# Fitting a nanobody to a loop surface of METTL21C

A surface that mixes charges, exposed backbone and hydrophobic side chains poses a chemical problem: a binder must cover the nonpolar parts without stranding polar groups away from water. This site on the protein-lysine methyltransferase METTL21C, formed mostly of loops, was such a surface. Every structure and outcome here was computed, with nothing measured in a laboratory.

Target sequence: MDVCLSSAQQPGRRGEGLSSPGGWLEAEKKGAPQKDSTGGVLEESNKIEPSLHSLQKFVPTDYASYTQEHYRFAGKEIVIQESIESYGAVVWPGAMALCQYLEEHAEELNFQDAKILEIGAGPGLVSIVASILGAQVTATDLPDVLGNLQYNLLKNTLQCTAHLPEVKELVWGEDLDKNFPKSAFYYDYVLASDVVYHHYFLDKLLTTMVYLSQPGTVLLWANKFRFSTDYEFLDKFKQVFDTTLLAEYPESSVKLFKGILKWD

Starting nanobody: QVQLQESGGGLVQPGGSLRLSCAASGFTFSSNIMYWVRQAPEKGLEWVSQIDPSGDETYYKDSVKGRFTVSRDNAKNTLYLQMNSLKPEDAAQYYCAAQVLISGSFRLYRGQGTQVTVSS

Predicted complex (target, then binder):
Amino acid sequence: MDVCLSSAQQPGRRGEGLSSPGGWLEAEKKGAPQKDSTGGVLEESNKIEPSLHSLQKFVPTDYASYTQEHYRFAGKEIVIQESIESYGAVVWPGAMALCQYLEEHAEELNFQDAKILEIGAGPGLVSIVASILGAQVTATDLPDVLGNLQYNLLKNTLQCTAHLPEVKELVWGEDLDKNFPKSAFYYDYVLASDVVYHHYFLDKLLTTMVYLSQPGTVLLWANKFRFSTDYEFLDKFKQVFDTTLLAEYPESSVKLFKGILKWD
Amino acid sequence: QVQLQESGGGLVQPGGSLRLSCAASGFTFSSNIMYWVRQAPEKGLEWVSQIDPSGDETYYKDSVKGRFTVSRDNAKNTLYLQMNSLKPEDAAQYYCAAQVLISGSFRLYRGQGTQVTVSS
């Protein structure tokens, strides 16, 4: 097995508490935005490979406002393009907590060859970690997020993991049966981090969580809890999922829950 | 009232075979995905197999592929699981399950289960 990051085995950020503001990385803010980093990825001999071509189906991201951020999870360096100017381009505290939980509980979770979908994958950190742990990952988000999501996944998993992650559009509560037909797929885990942040979409989020959860599916949800609407969503979640609090991260106000869809 | 009843479990030697059945009523069987799931002692529920409403598409957990075959008879409202080359790790309570769309929301149903024991 070739090493995906053979030239750089530098320590990344680990367990850093990204609390509320997106401007937290002033101490590390020295990486210039990499406008041409997407172009540089295509200079290898792999740029003419048909499978790589098919994986670049999304609108290219303009990286003018992006920085390279470094993480270390599951024994691997992970490099992610992030921008504080877009919510879907930031690694939030729920994602950090979930990644920490996945690596600490890797044996118990047994992700090797597990089928996993992530809701609201953002820049892709959780999906990358799940893939490094051996899972067959489908990472999902809104259309305008998918370009950067795909870039980050390819950069950190291409030729490096047993299963190449898939990237798909998922708009909460819309065309679920058309785009994710239940007869065609089963997920062992559904992952969600920082998806509860705006009250307008919460009913559609819950509908989507229920739809993707089939008999035996385990939902893992990590989120910052700050507002009454966060707890109101948790109450609705508990009505349909048998819910276990797996961990708390008080310094970032993050809670991590396991949900199993209830029997009727 | 949705009802699912499993049968066909029992004691079998390693390498042996069993055929599970599930009788369904109280919903339109032919319009629903059907599932087999299992639970071993002190373990969580594990998805084993599923079959689409027409019976044309089937899916299996990797550890049972090639050994288990799910099928359905929509005229009899019955789901089946043929289990061949059984291993000790297949021992579990087996449940037939369905997700039924009721009032715009999917609801999960299962039966009481049938025990499969594989003795060495």
């Amino acid at each position: 097995m070739d090493v995906c990051l053979s030239s750089a085995q530098q320590p990344g950020r680990r367990g850093e508490g990204l609390s509320s503001p997106g401007g937290w990385l002033e101490a590390e803010k020295k990486g210039a935005p990499q406008k041409d980093s997407t172009g540089g990825v295509l200079e290898e001999s792999n740029k003419i490979e048909p499978s790589l071509h098919s994986l670049q189906k999304f609108v290219p991201t303009d990286y003018a406002s992006y920085t390279q951020e470094h993480y270390r999870f599951a024994g691997k360096e992970i490099v992610i393009q992030e921008s504080i100017e877009s919510y879907g381009a930031v690694v939030w505290p729920g994602a950090m907590a979930l990644c920490q939980y996945l690596e600490e509980h890797a044996e118990e979770l047994n992700f090797q060859d597990a089928k996993i979908l992530e809701i609201g994958a953002g820049p892709g950190l959780v999906s990358i970690v799940a893939s490094i742990l051996g899972a067959q990952v489908t990472a999902t988000d809104l259309p305008d997020v998918l370009g950067n999501l795909q870039y980050n996944l390819l950069k950190n998993t291409l030729q490096c993991t047993a299963h190449l992650p898939e990237v798909k559009e998922l708009v909460w509560g819309e065309d679920l049966d058309k785009n994710f037909p239940k007869s065609a797929f089963y997920y062992d885990y559904v992952l969600a981090s920082d998806v509860v942040y705006h009250h307008y979409f919460l009913d559609k989020l819950l509908t989507t969580m229920v739809y993707l959860s089939q008999p035996g599916t385990v939902l893992l949800w990590a989120n910052k809890f700050r507002f009454s609407t966060d707890y109101e969503f948790l109450d609705k979640f508990k009505q349909v999922f048998d819910t276990t609090l797996l961990a708390e991260y008080p310094e970032s106000s993050v809670k991590l829950f396991k949900g199993i869809l209830k029997w009727d | 009232q949705v009802q699912l009843q499993e049968s066909g479990g029992g004691l079998v030697q390693p390498g042996g075979s069993l055929r599970l059945s599930c009788a369904a009523s109280g919903f339109t069987f032919s319009s629903n995905i059907m599932y087999w799931v299992r639970q071993a002692p002190e373990k969580g529920l594990e998805w084993v197999s599923q079959i689409d409403p027409s019976g044309d598409e089937t899916y299996y957990k990797d550890s049972v592929k090639g050994r288990f075959t799910v099928s359905r008879d929509n005229a009899k409202n019955t789901l089946y699981l043929q289990m061949n080359s059984l291993k000790p790790e297949d021992a579990a309570q087996y449940y037939c399950a369905a997700q039924v769309l009721i009032s715009g929301s999917f609801r999960l149903y299962r039966g009481q289960g049938t025990q499969v024991t594989v003795s060495s």

Numbering runs sequentially along each chain. Residues above 120 belong to the target, and the rest to the binder unless stated otherwise. Each candidate was made from the running best, initially the starting nanobody.

## 1. I33Y

I33, in CDR1, rested against target K182 and S183. The prediction for I33Y was weakened binding relative to the running best. No reliable pose emerged, but the larger ring may have crowded this loop.

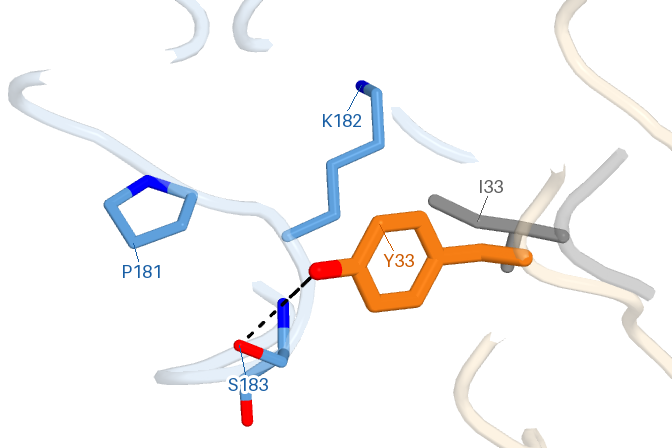
I33Y near target P181, K182 and S183, with the old side chain gray, the new one orange and target residues blue. Throughout, dashed lines are the polar contacts of just the one model drawn; only those that persist from model to model count as bonds in the text.

## 2. Y59H+L108F+Y109I

Y59, in CDR2, touched S183 and hydrogen-bonded to its backbone. In CDR3, L108 lay against P215, L261 and W263 and made a backbone hydrogen bond with D264, which Y109 also touched. With Y59H+L108F+Y109I, the binder was predicted to bind far less tightly. Its placement was uncertain, and no single mutation could be blamed.

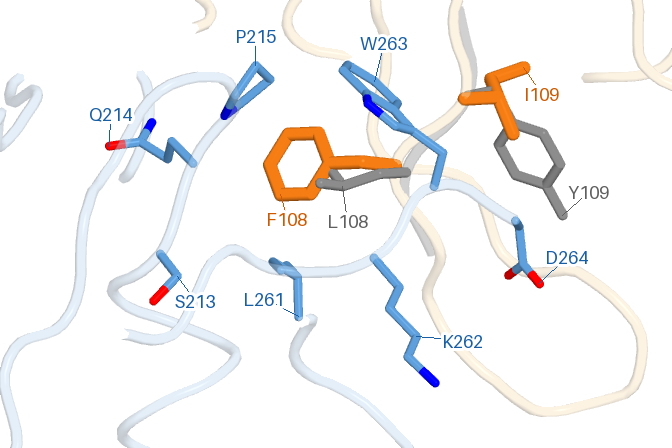
L108F and Y109I, overlaid on the earlier pose, near target P215 and L261 to D264.

## 3. Q50T

Q50, in CDR2, hydrogen-bonded to the K182 backbone. In predicted standing, Q50T roughly matched the running best, and it was not kept. Threonine made no persistent contact, suggesting that this bond was dispensable.

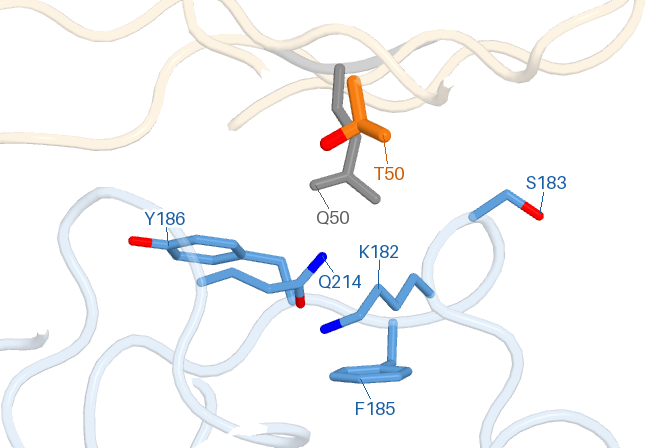
Q50T near target K182, S183 and F185.

## 4. Q50D

Q50D replaced the same partner of the K182 backbone with an acid. The computed takeaway was that binding deteriorated sharply. No dependable pose explained this, although partly burying a carboxylate could have been costly.

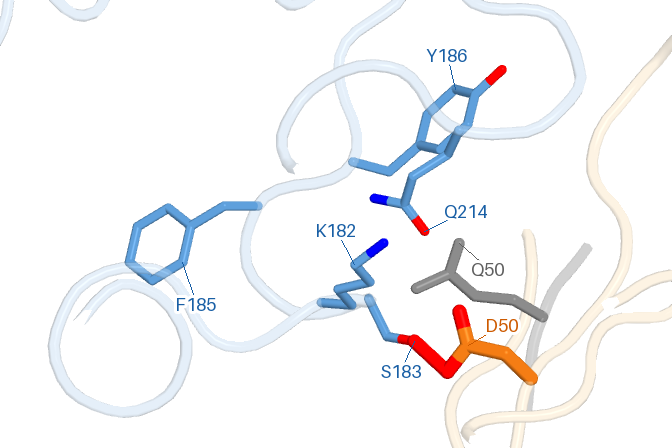
Q50D near target K182, Y186 and Q214.

## 5. F106Y

F106, in CDR3, leaned on K182 and the helix residue Y211. Set against the running best, the F106Y variant was a stronger predicted binder and was carried forward. Tyrosine kept both partners, while binder D62 came near the like-charged target D113. These contacts did not explain the gain.

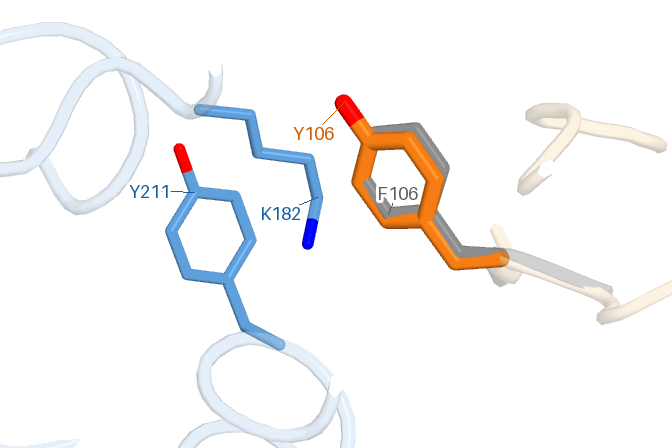
F106Y beside target K182 and Y211.

## 6. A97W+Y106D+L108M

In CDR3, A97 touched P215 and W263, Y106 met K182 and Y211, and L108 covered P215, L261 and W263. The modelled affinity of A97W+Y106D+L108M seemed far lower than that of the running best. The pose was unresolved, leaving added bulk, new charge and altered shape all as possible causes.

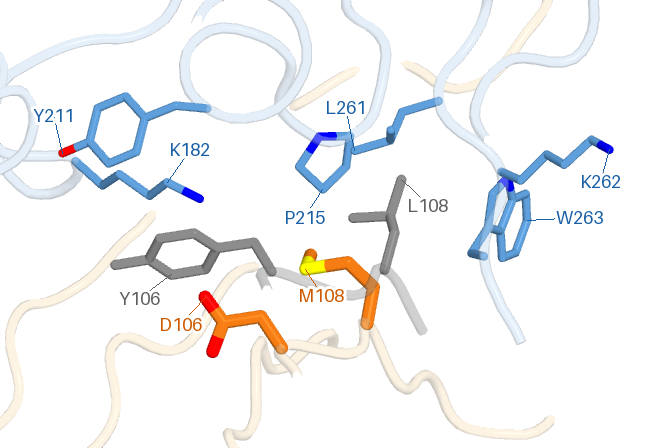
L108M and Y106D with target K182, Y211, P215 and W263.

## 7. Y59I

Y59 hydrogen-bonded to the S183 backbone. For Y59I, predicted binding improved, making this candidate the running best. Isoleucine settled against F185, Q50 gained a hydrogen bond to the F185 backbone, and binder K61 paired with D188. Binder D62 also left the vicinity of target D113. A smaller hydrophobic side chain may have let the loop seat better.

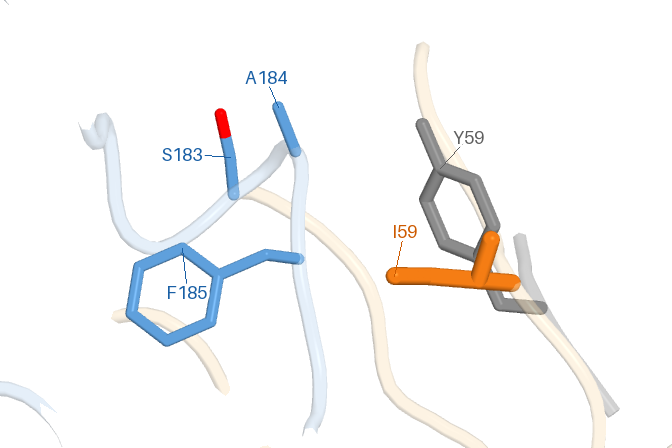
Y59I beside target S183, A184 and F185.

## 8. Y35L+I59V+Q99S

Y35, in CDR1, lay against Q214 and P215 and hydrogen-bonded to Q214. I59 touched F185, and Q99 in CDR3 hydrogen-bonded to K182. With Y35L+I59V+Q99S, the binder was expected to hold the target much less tightly. It could not be placed reliably, but shortening three contacting side chains plausibly sacrificed both packing and hydrogen bonds.

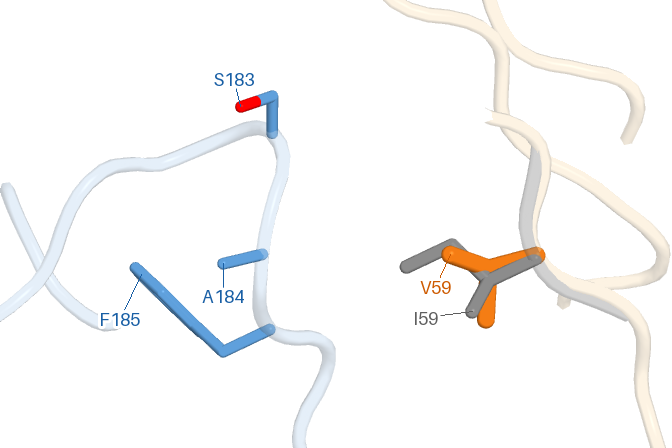
I59V, overlaid on the earlier pose, near target S183, A184 and F185.

## 9. Q50V

Q50 now hydrogen-bonded to the backbones of both K182 and F185. In the predictions, Q50V underperformed the running best by a wide margin. Valine only grazed K182, S183 and Y186, and I59 lost its contact with F185. Since similarly sized threonine had been tolerated, albeit in an earlier background, polarity probably mattered more than length.

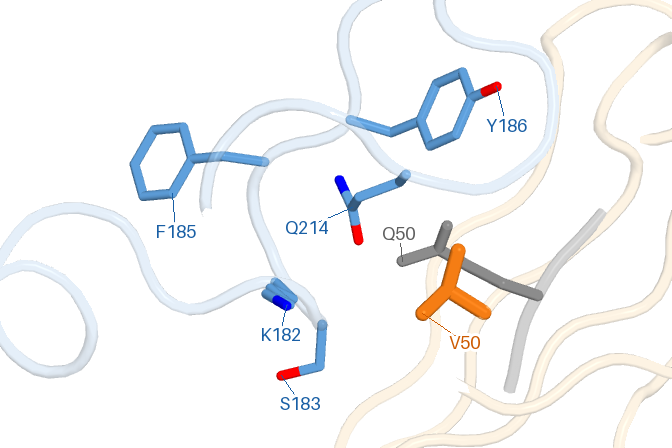
Q50V near target K182, S183 and Y186.

## 10. L108I

L108 sat on the hydrophobic patch of P215, L261 and W263. The takeaway for L108I was that predicted binding deteriorated. Isoleucine retained these partners and the backbone bond to D264, so the contacts gave no explanation. Branching nearer the backbone may have fitted less well.

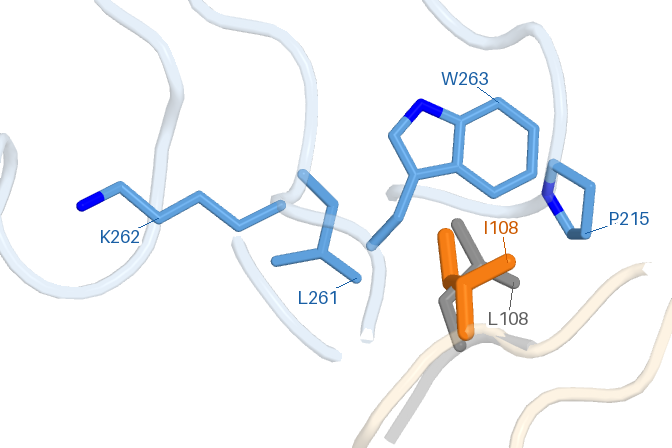
L108I against target P215, L261 and W263.

## 11. Y35L

Y35 supplied a hydrogen bond to Q214 and packing against Q214 and P215. The Y35L variant, set against the running best, was a far weaker binder in the model. Leucine reached only P215. Framework L45 also gained contact there, but D264 lost its salt bridge to R107 and hydrogen bond to Y109. Tyrosine's hold on Q214 may have steadied the wider interface.

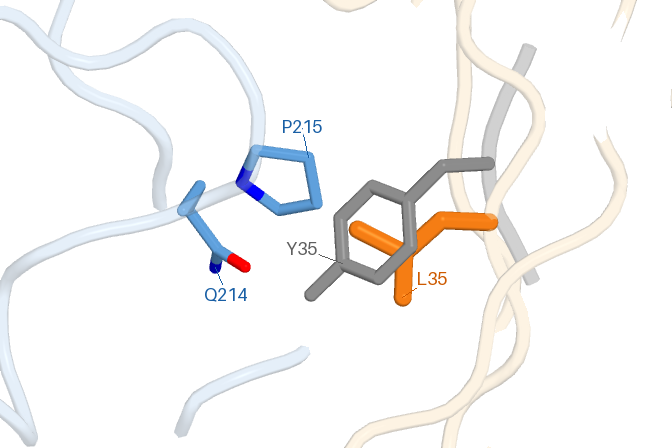
Y35L beside target Q214 and P215.

## 12. L108A

L108A trimmed the leucine spanning P215, L261 and W263 to a methyl group. Computed affinity appeared much lower than that of the running best. Alanine kept W263 and the backbone bond but lost P215 and L261, and the Y109 hydrogen bond to D264 disappeared. New packing of Q99 against P215 apparently could not compensate.

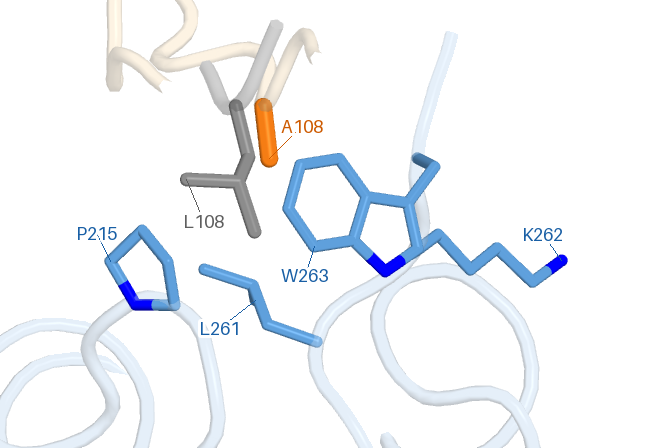
L108A near target P215, L261 and W263.

## 13. I33V

I33 contacted K182 and S183. The prediction for I33V was improved binding, and it became the running best. Valine kept both contacts, Q99 gained a hydrogen bond to the V210 backbone, and the K61 salt bridge to D188 was lost. Taken with I33Y, this suggested that space here was limited.

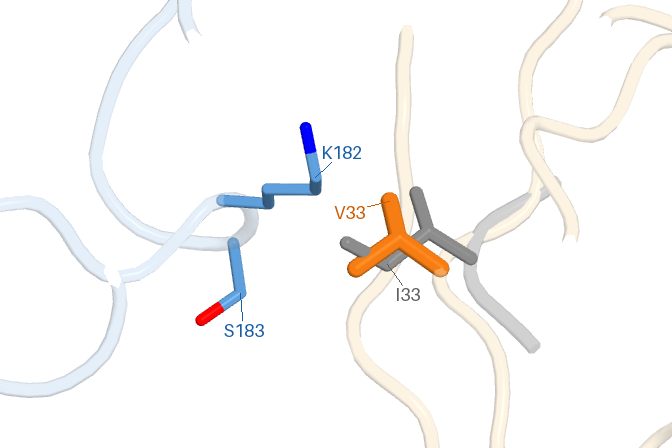
I33V beside target K182 and S183.

## 14. L108G

L108G removed the side chain covering P215, L261 and W263. With this mutation, the binder was modelled as binding far less tightly. Glycine preserved only the backbone bond to D264. Q99 traded its V210 bond for contact with P215, and R107 no longer lay against D264. Backbone pairing seemed insufficient without leucine's hydrophobic fit.

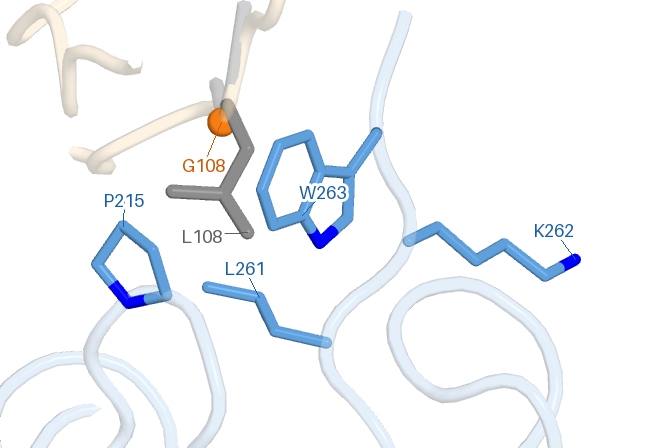
L108G near target P215, L261 and W263.

## 15. Q50T+D52N+E57S

In CDR2, Q50 bonded to the K182 and F185 backbones, while D52 and E57 merely brushed S183. Q50T+D52N+E57S outperformed the running best in predicted binding and replaced it. T50 made only glancing contact, but N52 and I59 nestled against S183, and S57 hydrogen-bonded to it. Binder D62 formed a salt bridge with target K115, while V33 lost contact with S183, and A97 with P215. Exchanging two acids for neutral polar groups may have suited this loop, though neither exchange was tested alone.

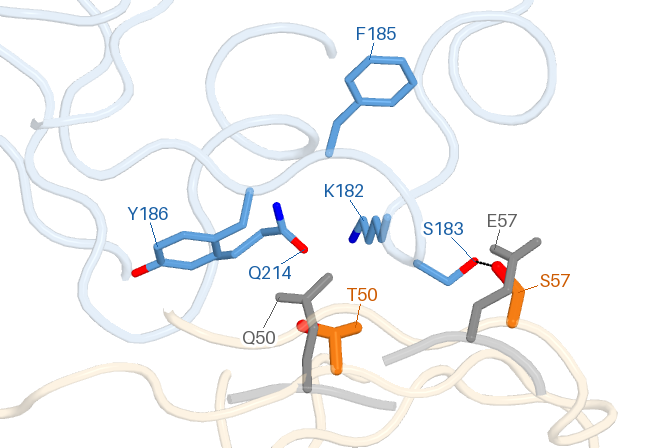
Q50T and E57S near target K182, S183 and F185.

## 16. Y35P

Y35 still engaged Q214 and P215. For Y35P, the modelled takeaway was that binding deteriorated. Proline touched only P215, while L45 gained contacts with P215 and G216. As with leucine, the hydrogen bonds to Q214 and between Y109 and D264 vanished, which probably contributed.

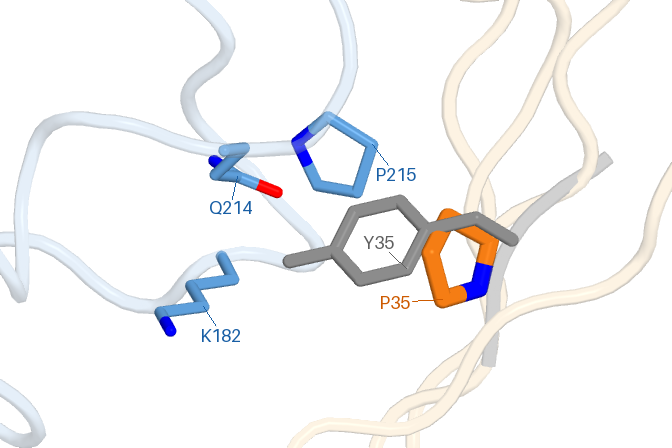
Y35P near target K182, Q214 and P215.

## 17. I59Y

I59 now lay along S183, A184, F185 and Y186. Set against the running best, the I59Y variant was a much weaker predicted binder. Tyrosine kept the last three partners but exchanged S183 for target K115, and S57 lost its hydrogen bond to S183. The ring may have displaced CDR2 from that serine, outweighing new packing by L45 and A97.

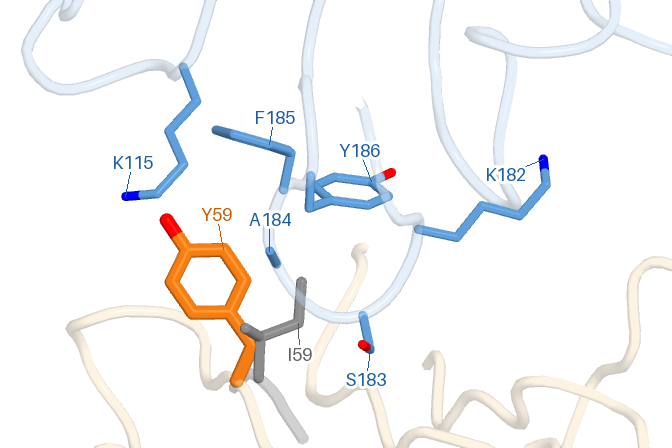
I59Y with target K115 and K182 to Y186.

## What the target wants from a binder

The overall best was candidate 15, carrying I33V+Q50T+D52N+E57S+Y59I+F106Y. It was predicted to bind far better than the start, with a confidently modelled interface.

Final sequence: QVQLQESGGGLVQPGGSLRLSCAASGFTFSSNVMYWVRQAPEKGLEWVSTINPSGDSTIYKDSVKGRFTVSRDNAKNTLYLQMNSLKPEDAAQYYCAAQVLISGSYRLYRGQGTQVTVSS

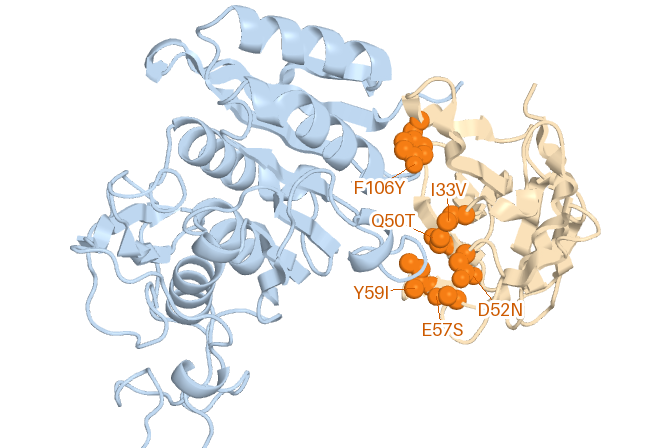
The final complex, with the target pale blue, the binder pale orange and side chains that differ from the start as orange spheres.

The predictions favored a binder that held two regions of the target. In the first, L108 covered P215, L261 and W263, while Y35 hydrogen-bonded to Q214. Framework V37, L45 and R110 added packing, and R107 to Y109 engaged the terminal D264. Leucine at 108 and tyrosine at 35 fared better than every replacement tried.

In the second, the loop from K182 to Y186, the predictions favored compact side chains: hydrophobic valine at 33 and isoleucine at 59, with neutral polar residues at 50, 52 and 57 as a set. Tyrosine was preferred to phenylalanine at 106, for reasons that remained unclear. The changes to avoid, by these predictions, were tyrosine at 33 or 59, aspartate or valine at 50, loss of the Q214 contact at 35, and shortening or rebranching of L108.